Interviewer: Our nanobody covers a patch of a bacterial DUF5615 domain-containing protein made of two helical stretches and the loops beside them.

The target sequence is: MTIRLYLDEDVRPLLATVLRSRGYDVLTAAEAGRTGEPDLNQLEYAASEGRAFVTHNIRDFQRLAKEYGQQGLRHGGIVFAPQMPFKDLLRLTLRMLSQVGEEAFQDRVEWLTRFHG

The starting binder is: QVQLVESGGGLVQAGGSLRLSCAASGSVSSNDELGWYRQAPGKQRELVATIASEDYTYYADSVKGRFTISRDNAKNTVYLQMNSLKPEDTAVYYCRHYSNSRGRIGDYWGQGTQVTVSS

The predicted pose of the binder on its target:
Amino acid sequence: MTIRLYLDEDVRPLLATVLRSRGYDVLTAAEAGRTGEPDLNQLEYAASEGRAFVTHNIRDFQRLAKEYGQQGLRHGGIVFAPQMPFKDLLRLTLRMLSQVGEEAFQDRVEWLTRFHG
Amino acid sequence: QVQLVESGGGLVQAGGSLRLSCAASGSVSSNDELGWYRQAPGKQRELVATIASEDYTYYADSVKGRFTISRDNAKNTVYLQMNSLKPEDTAVYYCRHYSNSRGRIGDYWGQGTQVTVSS
């Protein structure tokens, strides 16, 4: 199964558009009607949907990911993306989706930059 | 805050052309995502074209080869050149400006400009 994504509101909308045009299952916080909800609620929603959570907000979600691990809580994966040009954001996300399946990505916390060529 | 002012809409015969403009004011970064969406009566708003800061462009399949998005960073203006217009292109066209500046999200929409293509 290919990783399904949930994009934080700080991730530009074009990423979702392009990924979906390539056949990937991608949902954004805005599309889910969850804009402005607390960070914990965003992670909980992504986890409940079995979606990997993609965010540029590394500091807050590193803390939440650590807390999840300490409490034994499960999630669909968390992807930290530094700010980068859109071409790089798209390229690395496509590589990640091609290299790792949904089951193997459960509970993983990864930097998007790990998926360079 | 960013304010968006659209212009260039109107009535045109099928096969004709129009050029839409969207002037952005306020704090605008050259790295922001600018785009055009449209909504026909009774239909959901759909993406038409988007341009990113590095001149990456995306077009809906229905407009590829007919429409061209461009931007003038010095004027904070995005354009949509619409050629070979069809009655199916009739809609209100909205400019969208998305930004993320140090985690501060801006997602702004214009009020729309009507494009009507008569057969």
């Amino acid at each position: 199964m290919t990783i399904r994504l949930y994009l934080d509101e700080d991730v530009r909308p074009l990423l979702a558009t392009v990924l979906r045009s390539r056949g990937y299952d991608v949902l954004t916080a805005a599309e889910a009607g969850r804009t402005g909800e607390p960070d914990l609620n965003q992670l909980e929603y992504a986890a409940s949907e079995g979606r990997a959570f993609v965010t540029h907000n590394i500091r807050d979600f590193q803390r939440l990911a650590k807390e999840y691990g300490q409490q034994g809580l499960r999630h669909g994966g968390i992807v930290f993306a530094p700010q980068m040009p859109f071409k790089d954001l798209l390229r690395l996300t496509l590589r990640m989706l091609s290299q790792v399946g949904e089951e193997a990505f459960q509970d993983r916390v990864e930097w998007l930059t790990r998926f360079h060529g | 805050q960013v304010q968006l002012v659209e212009s260039g809409g109107g009535l045109v015969q099928a096969g004709g052309s129009l050029r839409l403009s969207c002037a952005a004011s306020g704090s605008v970064s050259s790295n922001d995502e600018l785009g055009w969406y449209r909504q026909a009566p009774g239909k959901q708003r759909e993406l038409v074209a988007t341009i990113a800061s590095e001149d990456y462009t995306y077009y809906a399949d229905s407009v590829k080869g007919r429409f061209t998005i461009s931007r003038d960073n010095a004027k904070n203006t995005v354009y949509l050149q619409m050629n070979s217009l069809k009655p199916e292109d009739t809609a209100v066209y909205y400019c969208r400006h998305y930004s993320n500046s140090r985690g501060r999200i801006g997602d702004y929409w214009g009020q729309g400009t009507q494009v009507t293509v008569s057969s």

How should we read what follows?

Designer: Every structure is modelled, and every verdict on binding is a prediction drawn from those models, not a measurement. Numbering runs sequentially along each chain, without an antibody scheme.

Interviewer: In the binder's CDR2, S53 only grazes target R12. Would S53D leave the nanobody binding any differently?

Designer: Yes, more strongly, by prediction. D53 forms a salt bridge with target R12 and a hydrogen bond to the backbone of target F86. Binder A52 also meets target F86 and binder D55 pairs with target K87, while binder E54 leaves target P85. A negative charge beside the arginine probably explains the gain. This candidate becomes the running best.

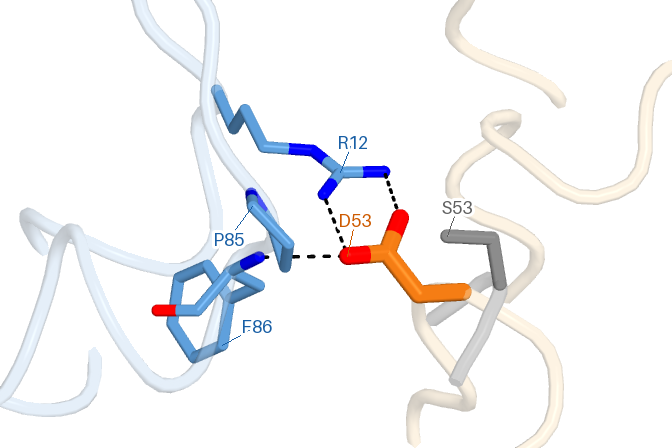
S53D is shown with the old side chain in gray, the new one in orange, and target R12, P85 and F86 in blue. The close-ups each come from a single predicted structure, whose polar contacts are dashed; the discussion ignores those that don't recur across predictions.

Interviewer: I105 in CDR3 rests against target D10. Rate I105V: helps, hurts, or neutral?

Designer: Neutral, in the model. Valine touches target E9 and D10, so the smaller side chain seems sufficient, although binder D55 loses its salt bridge. We keep I105.

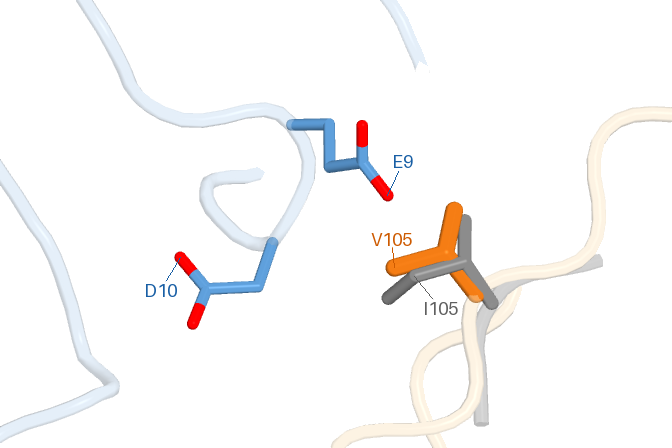
I105V is shown beside target E9 and D10.

Interviewer: D32 in CDR1 skims target R12. Y98 in CDR3 lies against target R12 and P13 and hydrogen-bonds to the E9 backbone. Does D32A with Y98N reduce affinity?

Designer: Yes, predicted affinity falls sharply. A32 has no lasting contact, N98 keeps only target P13, and the binder shifts, bringing its R102 into a salt bridge with target D8. Losing the aromatic ring may be the cause, though the replacements aren't separated.

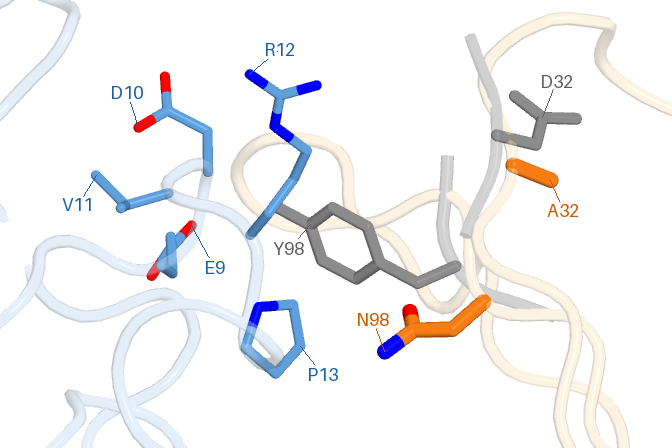
Y98N and D32A are shown with target E9 through P13.

Interviewer: At those same positions, after D32Q with Y98H, does the binder bind more or less avidly?

Designer: Apparently neither; computed binding looks unchanged. Q32 makes no stable contact, but H98 retains the hydrogen bond to target E9 and the contact with P13. Histidine's flat, polar ring plausibly stands in for tyrosine. The running best still carries only S53D.

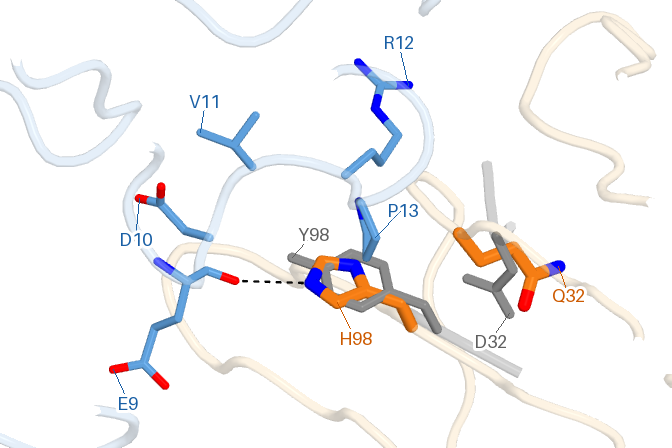
Y98H and D32Q are shown with target E9 through P13.

Interviewer: Binder D53 engages target R12 and the F86 backbone. Tell me whether D53L affects binding.

Designer: It seems to: modelled binding weakens greatly. Leucine merely brushes target R12, and its side chain can make neither polar interaction, which likely explains the drop. Binder A52 and Y56 lose target F86 and L90, respectively. Binder E33 picks up a salt bridge to R12, apparently without compensating.

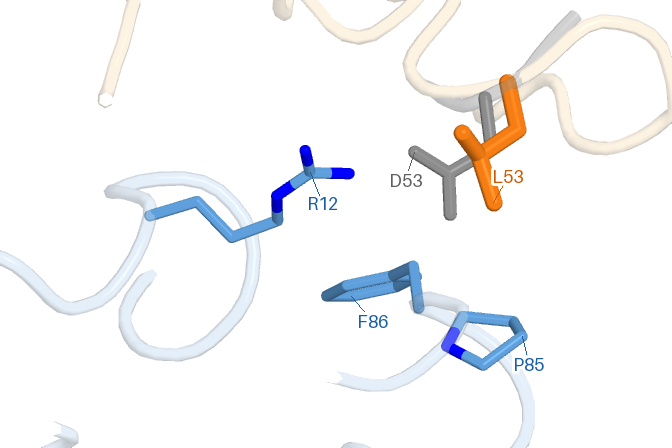
D53L is shown with target R12, P85 and F86.

Interviewer: Binder D32 sits at the fringe of target R12. Would swapping the running best for the D32E candidate improve our hit?

Designer: No, it's predicted to be a lateral change. The longer acid still only grazes R12, so its extra reach appears to add nothing.

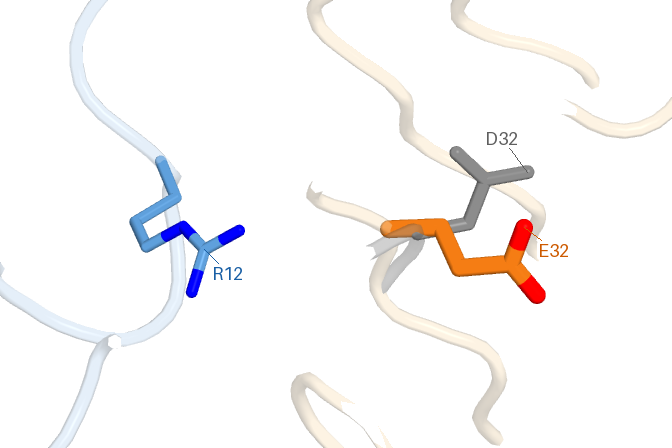
D32E is shown beside target R12.

Interviewer: Y58 in CDR2 covers target L14, T17 and V18 on a helix, while binder Y98 meets target E9, R12 and P13. Would Y58R with Y98I bind any differently from the running best?

Designer: Yes, far more weakly, the prediction says. No reliable placement emerges, so there are no new contacts to read. Putting a charge on a largely hydrophobic patch could hurt, as could removing the ring at 98.

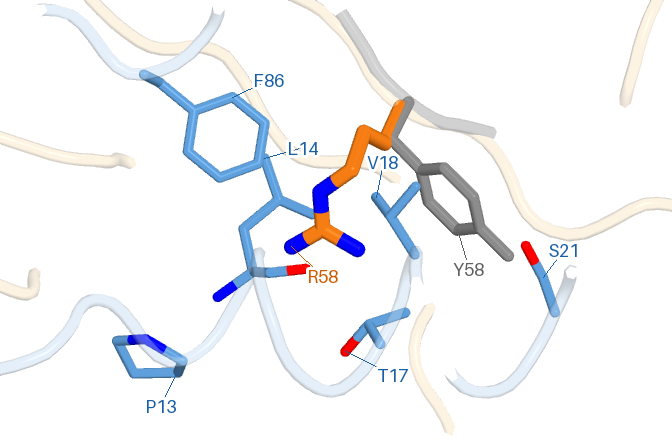
Y58R is overlaid on the earlier design's pose, near target L14, T17, V18 and S21.

Interviewer: Y56 in CDR2 nestles among target L14, V18, F86, K87 and L90, and R96 in CDR3 touches target P13. How do you rate Y56I with R96K?

Designer: It hurts predicted binding. I56 reaches only target F86 and K87, and K96 hardly meets P13. Binder A52 and D55 lose their contacts too, though CDR3 gains some with target E9 and D10. Isoleucine may be too small to span both helices, but R96K could share the blame.

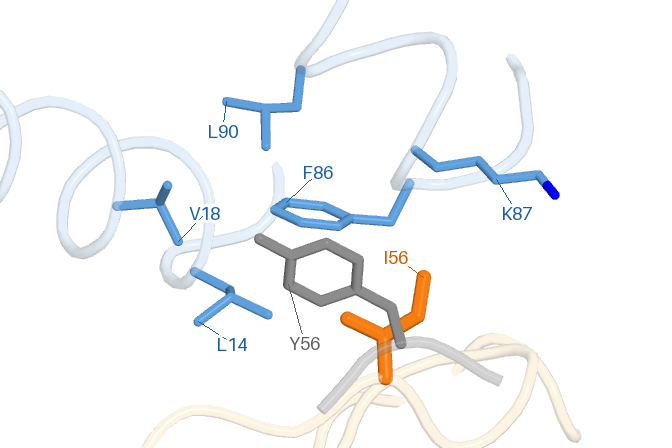
Y56I is shown among target L14, V18, F86, K87 and L90.

Interviewer: Binder A52 touches target F86, which also lines the site around binder Y56. Does A52V with Y56F reduce affinity?

Designer: Yes, computed affinity decreases. V52 contacts target R12, L14 and F86, and F56 keeps all the tyrosine's partners except V18. Those contacts don't clearly explain the loss. The branched valine might crowd the interface, but it isn't tested alone.

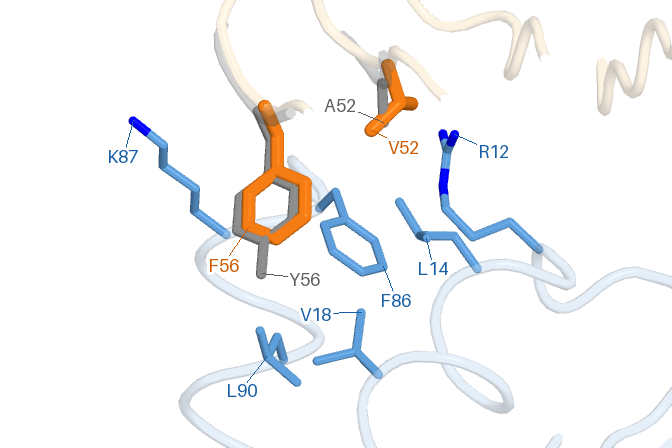
Y56F and A52V are shown with target R12, L14, V18, F86, K87 and L90.

Interviewer: In CDR3, Y98 and N100 hydrogen-bond to the target backbone at E9 and D10, respectively. After Y98L with N100M, is binding more or less avid?

Designer: Much less avid, in the model. L98 touches only target P13, M100 lies along target D10 through P13, and the binder shifts. Both hydrogen bonds disappear along with the ring, and methionine's added contact seemingly can't make up for that combined loss.

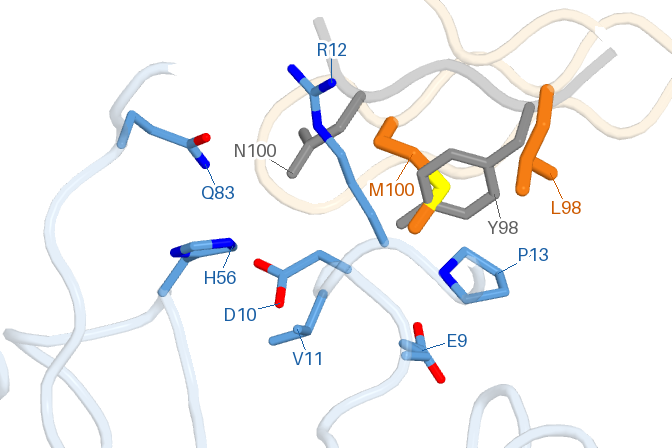
N100M and Y98L are shown with target E9 through P13, H56 and Q83.

Interviewer: D55 in CDR2 pairs with target K87, and binder Y98 leans on target R12 and P13. Tell me whether D55Y with Y98E affects binding.

Designer: It seems to: predicted binding weakens severely, with no trustworthy docked arrangement. Other candidates lose the D55 salt bridge harmlessly, so I suspect Y98E more. It trades a ring for an acid near the target's acidic E9 and D10.

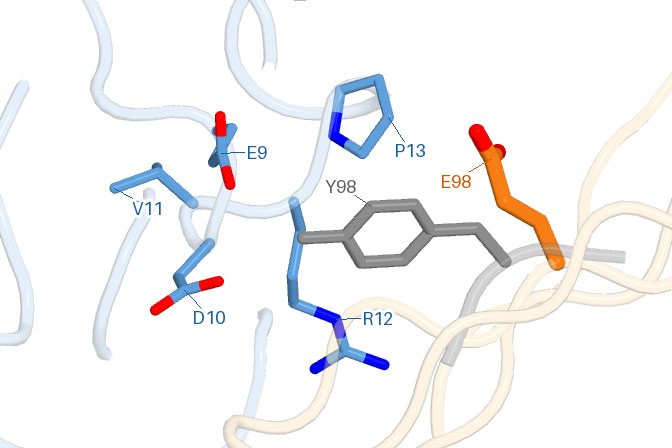
Y98E is shown with target E9 through P13.

Interviewer: Binder D32 has just that glancing contact with target R12. Would swapping in D32W improve our hit?

Designer: No, the model calls it a sideways move. Tryptophan settles against target R12 and Q83, while binder Y56 loses target L90. Position 32 appears to accept bulk without profiting from it, so D32 stays.

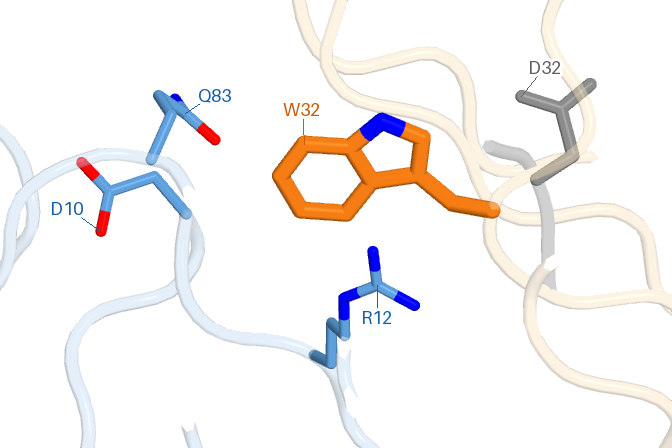
D32W is shown with target D10, R12 and Q83.

Interviewer: E33 in CDR1 touches target L14 and hydrogen-bonds to its backbone, and binder I105 meets target D10. Would E33Q with I105N bind any differently?

Designer: Yes, it's expected to bind far more weakly, and its position on the target becomes uncertain. A charged acceptor may suit that backbone near the start of a helix better than an amide does, or position 105 may need a nonpolar side chain. This pair can't distinguish the two.

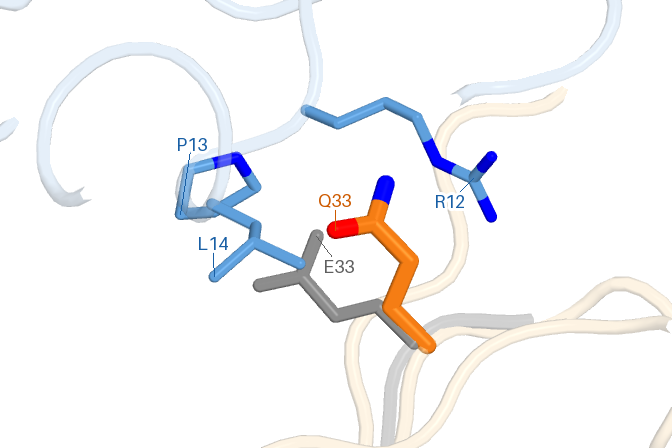
E33Q is overlaid on the earlier design's pose, with target R12, P13 and L14.

Interviewer: E54 in CDR2 has no consistent target contact, while binder Y56 sits between the target helices bearing L14 and F86. Rate E54D with Y56F: helps, hurts, or neutral?

Designer: It helps, by prediction. D54 fits against target P85, F86 and K87 and hydrogen-bonds to the backbones of the latter two. F56 contacts target L14, F86, K87 and L90. Binder D53 gives up its backbone bond, and D55 its salt bridge. The shorter acid plausibly caps the start of the target helix, where backbone NH groups lack partners, though neither replacement is isolated. Both join S53D in the running best.

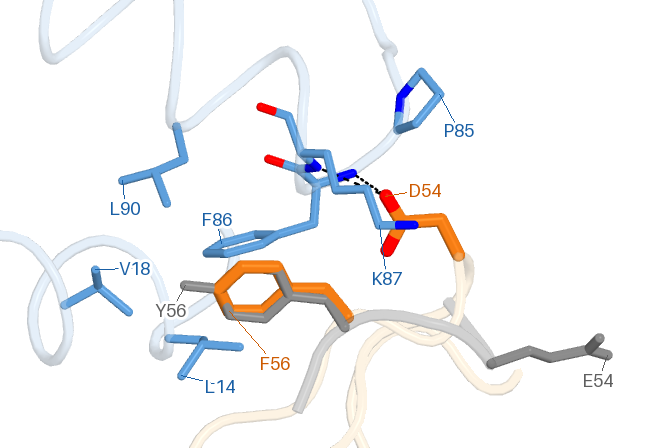
Y56F and E54D are shown with target L14, V18, P85, F86, K87 and L90.

Interviewer: T50 in CDR2 touches target L14, and binder D53 still pairs with target R12. Does T50V with D53L reduce affinity?

Designer: Yes, modelled affinity drops steeply, and the binder can't be placed with confidence. D53L is already damaging alone, so the missing charge is the likely cause, and we learn little about T50V.

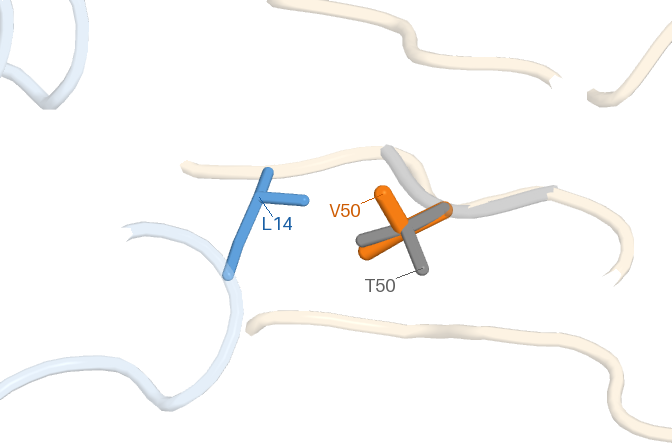
T50V is overlaid on the earlier design's pose, beside target L14.

Interviewer: Alongside that salt bridge, binder F56 contacts target L14, F86, K87 and L90. After D53F with F56I, is binding more or less avid?

Designer: Far less avid, the computation suggests, and it yields no dependable complex. Removing the acid and shrinking the group between the helices could both contribute.

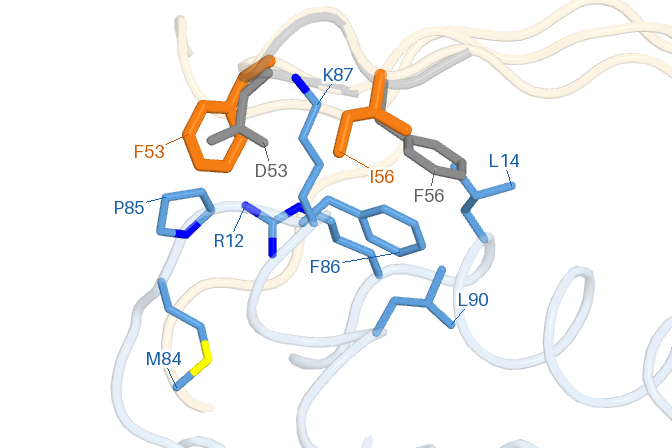
F56I and D53F are overlaid on the earlier design's pose, near target R12, L14, F86, K87 and L90.

Interviewer: Tell me whether D53A alone, which trims the binder's partner for target R12 to a methyl group, affects binding.

Designer: It seems to: predicted binding is much weaker, with no convincing placement. Alanine is unlikely to crowd anything, so the trouble at 53 probably comes from losing the carboxylate, whatever the replacement's size.

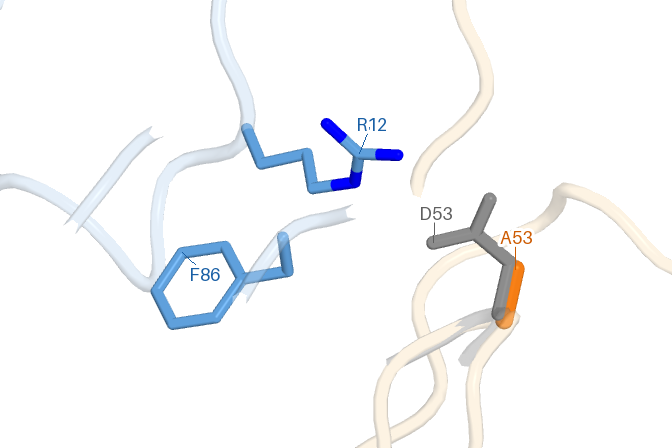
D53A is overlaid on the earlier design's pose, with target R12 and F86.

Interviewer: D53A with F56V alters both that partner for target R12 and the ring beside target L14 and F86. Would swapping to it improve our hit?

Designer: No, it's a large predicted setback, again without a credible binding mode. D53A alone could account for that, so valine's effect can't be read.

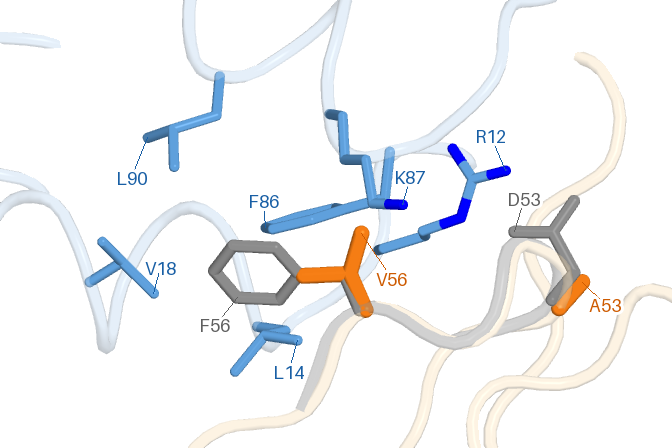
F56V and D53A are overlaid on the earlier design's pose, with target R12, L14, V18, F86, K87 and L90.

Interviewer: L34 in CDR1 makes no sustained target contact. In the running best, binder Y98 rests on target R12 and P13 and hydrogen-bonds to the backbones of E9, D10 and V11. Would L34M with Y98F bind any differently?

Designer: Yes, more strongly, in the model. F98 loses those hydrogen bonds but lies along target D10, V11, R12 and P13, and binder D32 now settles against R12. That suggests the ring matters more than its hydroxyl. M34 still has no regular contact, but it could act indirectly, so the credit goes to the pair. Both are carried forward.

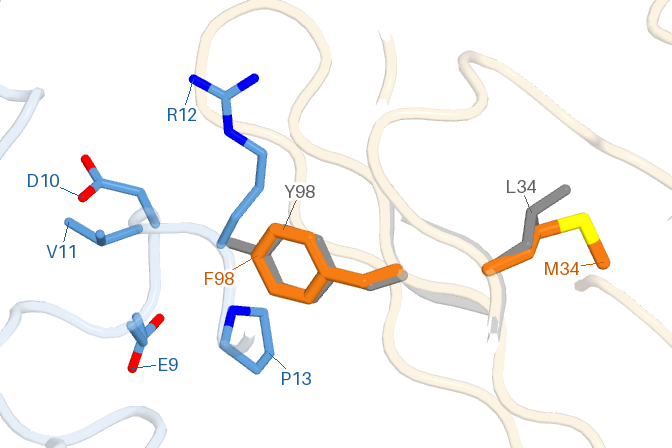
Y98F and L34M are shown with target E9 through P13.

Interviewer: Which design is best overall?

Designer: The one carrying L34M, S53D, E54D, Y56F and Y98F. It is predicted to bind far better than the start, with a confidently modelled interface.

Its sequence is: QVQLVESGGGLVQAGGSLRLSCAASGSVSSNDEMGWYRQAPGKQRELVATIADDDFTYYADSVKGRFTISRDNAKNTVYLQMNSLKPEDTAVYYCRHFSNSRGRIGDYWGQGTQVTVSS

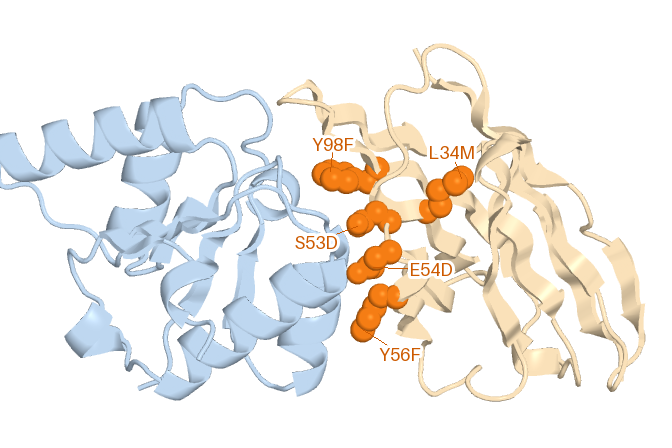
The whole final complex is shown with the target in pale blue, the binder in pale orange, and side chains that differ from the start as orange spheres.

Interviewer: What does this target want from a binder?

Designer: The predictions favor short acids in CDR2 and aromatic rings across the patch. The clearest case is binder D53, paired with target R12. The support for binder D54 against the backbone of target F86 and K87, and for F56 between the helices, comes from combined replacements. So does the preference for a ring at binder position 98, over target R12 and P13, where phenylalanine, tyrosine and histidine all appear workable.

The favored design also keeps binder Y58 on the helix around target T17 and V18, and binder E33 and N100 bonded to the backbones of target L14 and D10, respectively. Binder position 32 tolerates varied side chains, and 105 accepts valine. The predictions argue against nonpolar residues at 53, nonaromatic ones at 98, and small branched ones at 56. They also give no automatic reward for extra contact, so matching the target's charge and shape seems to matter more than adding bulk.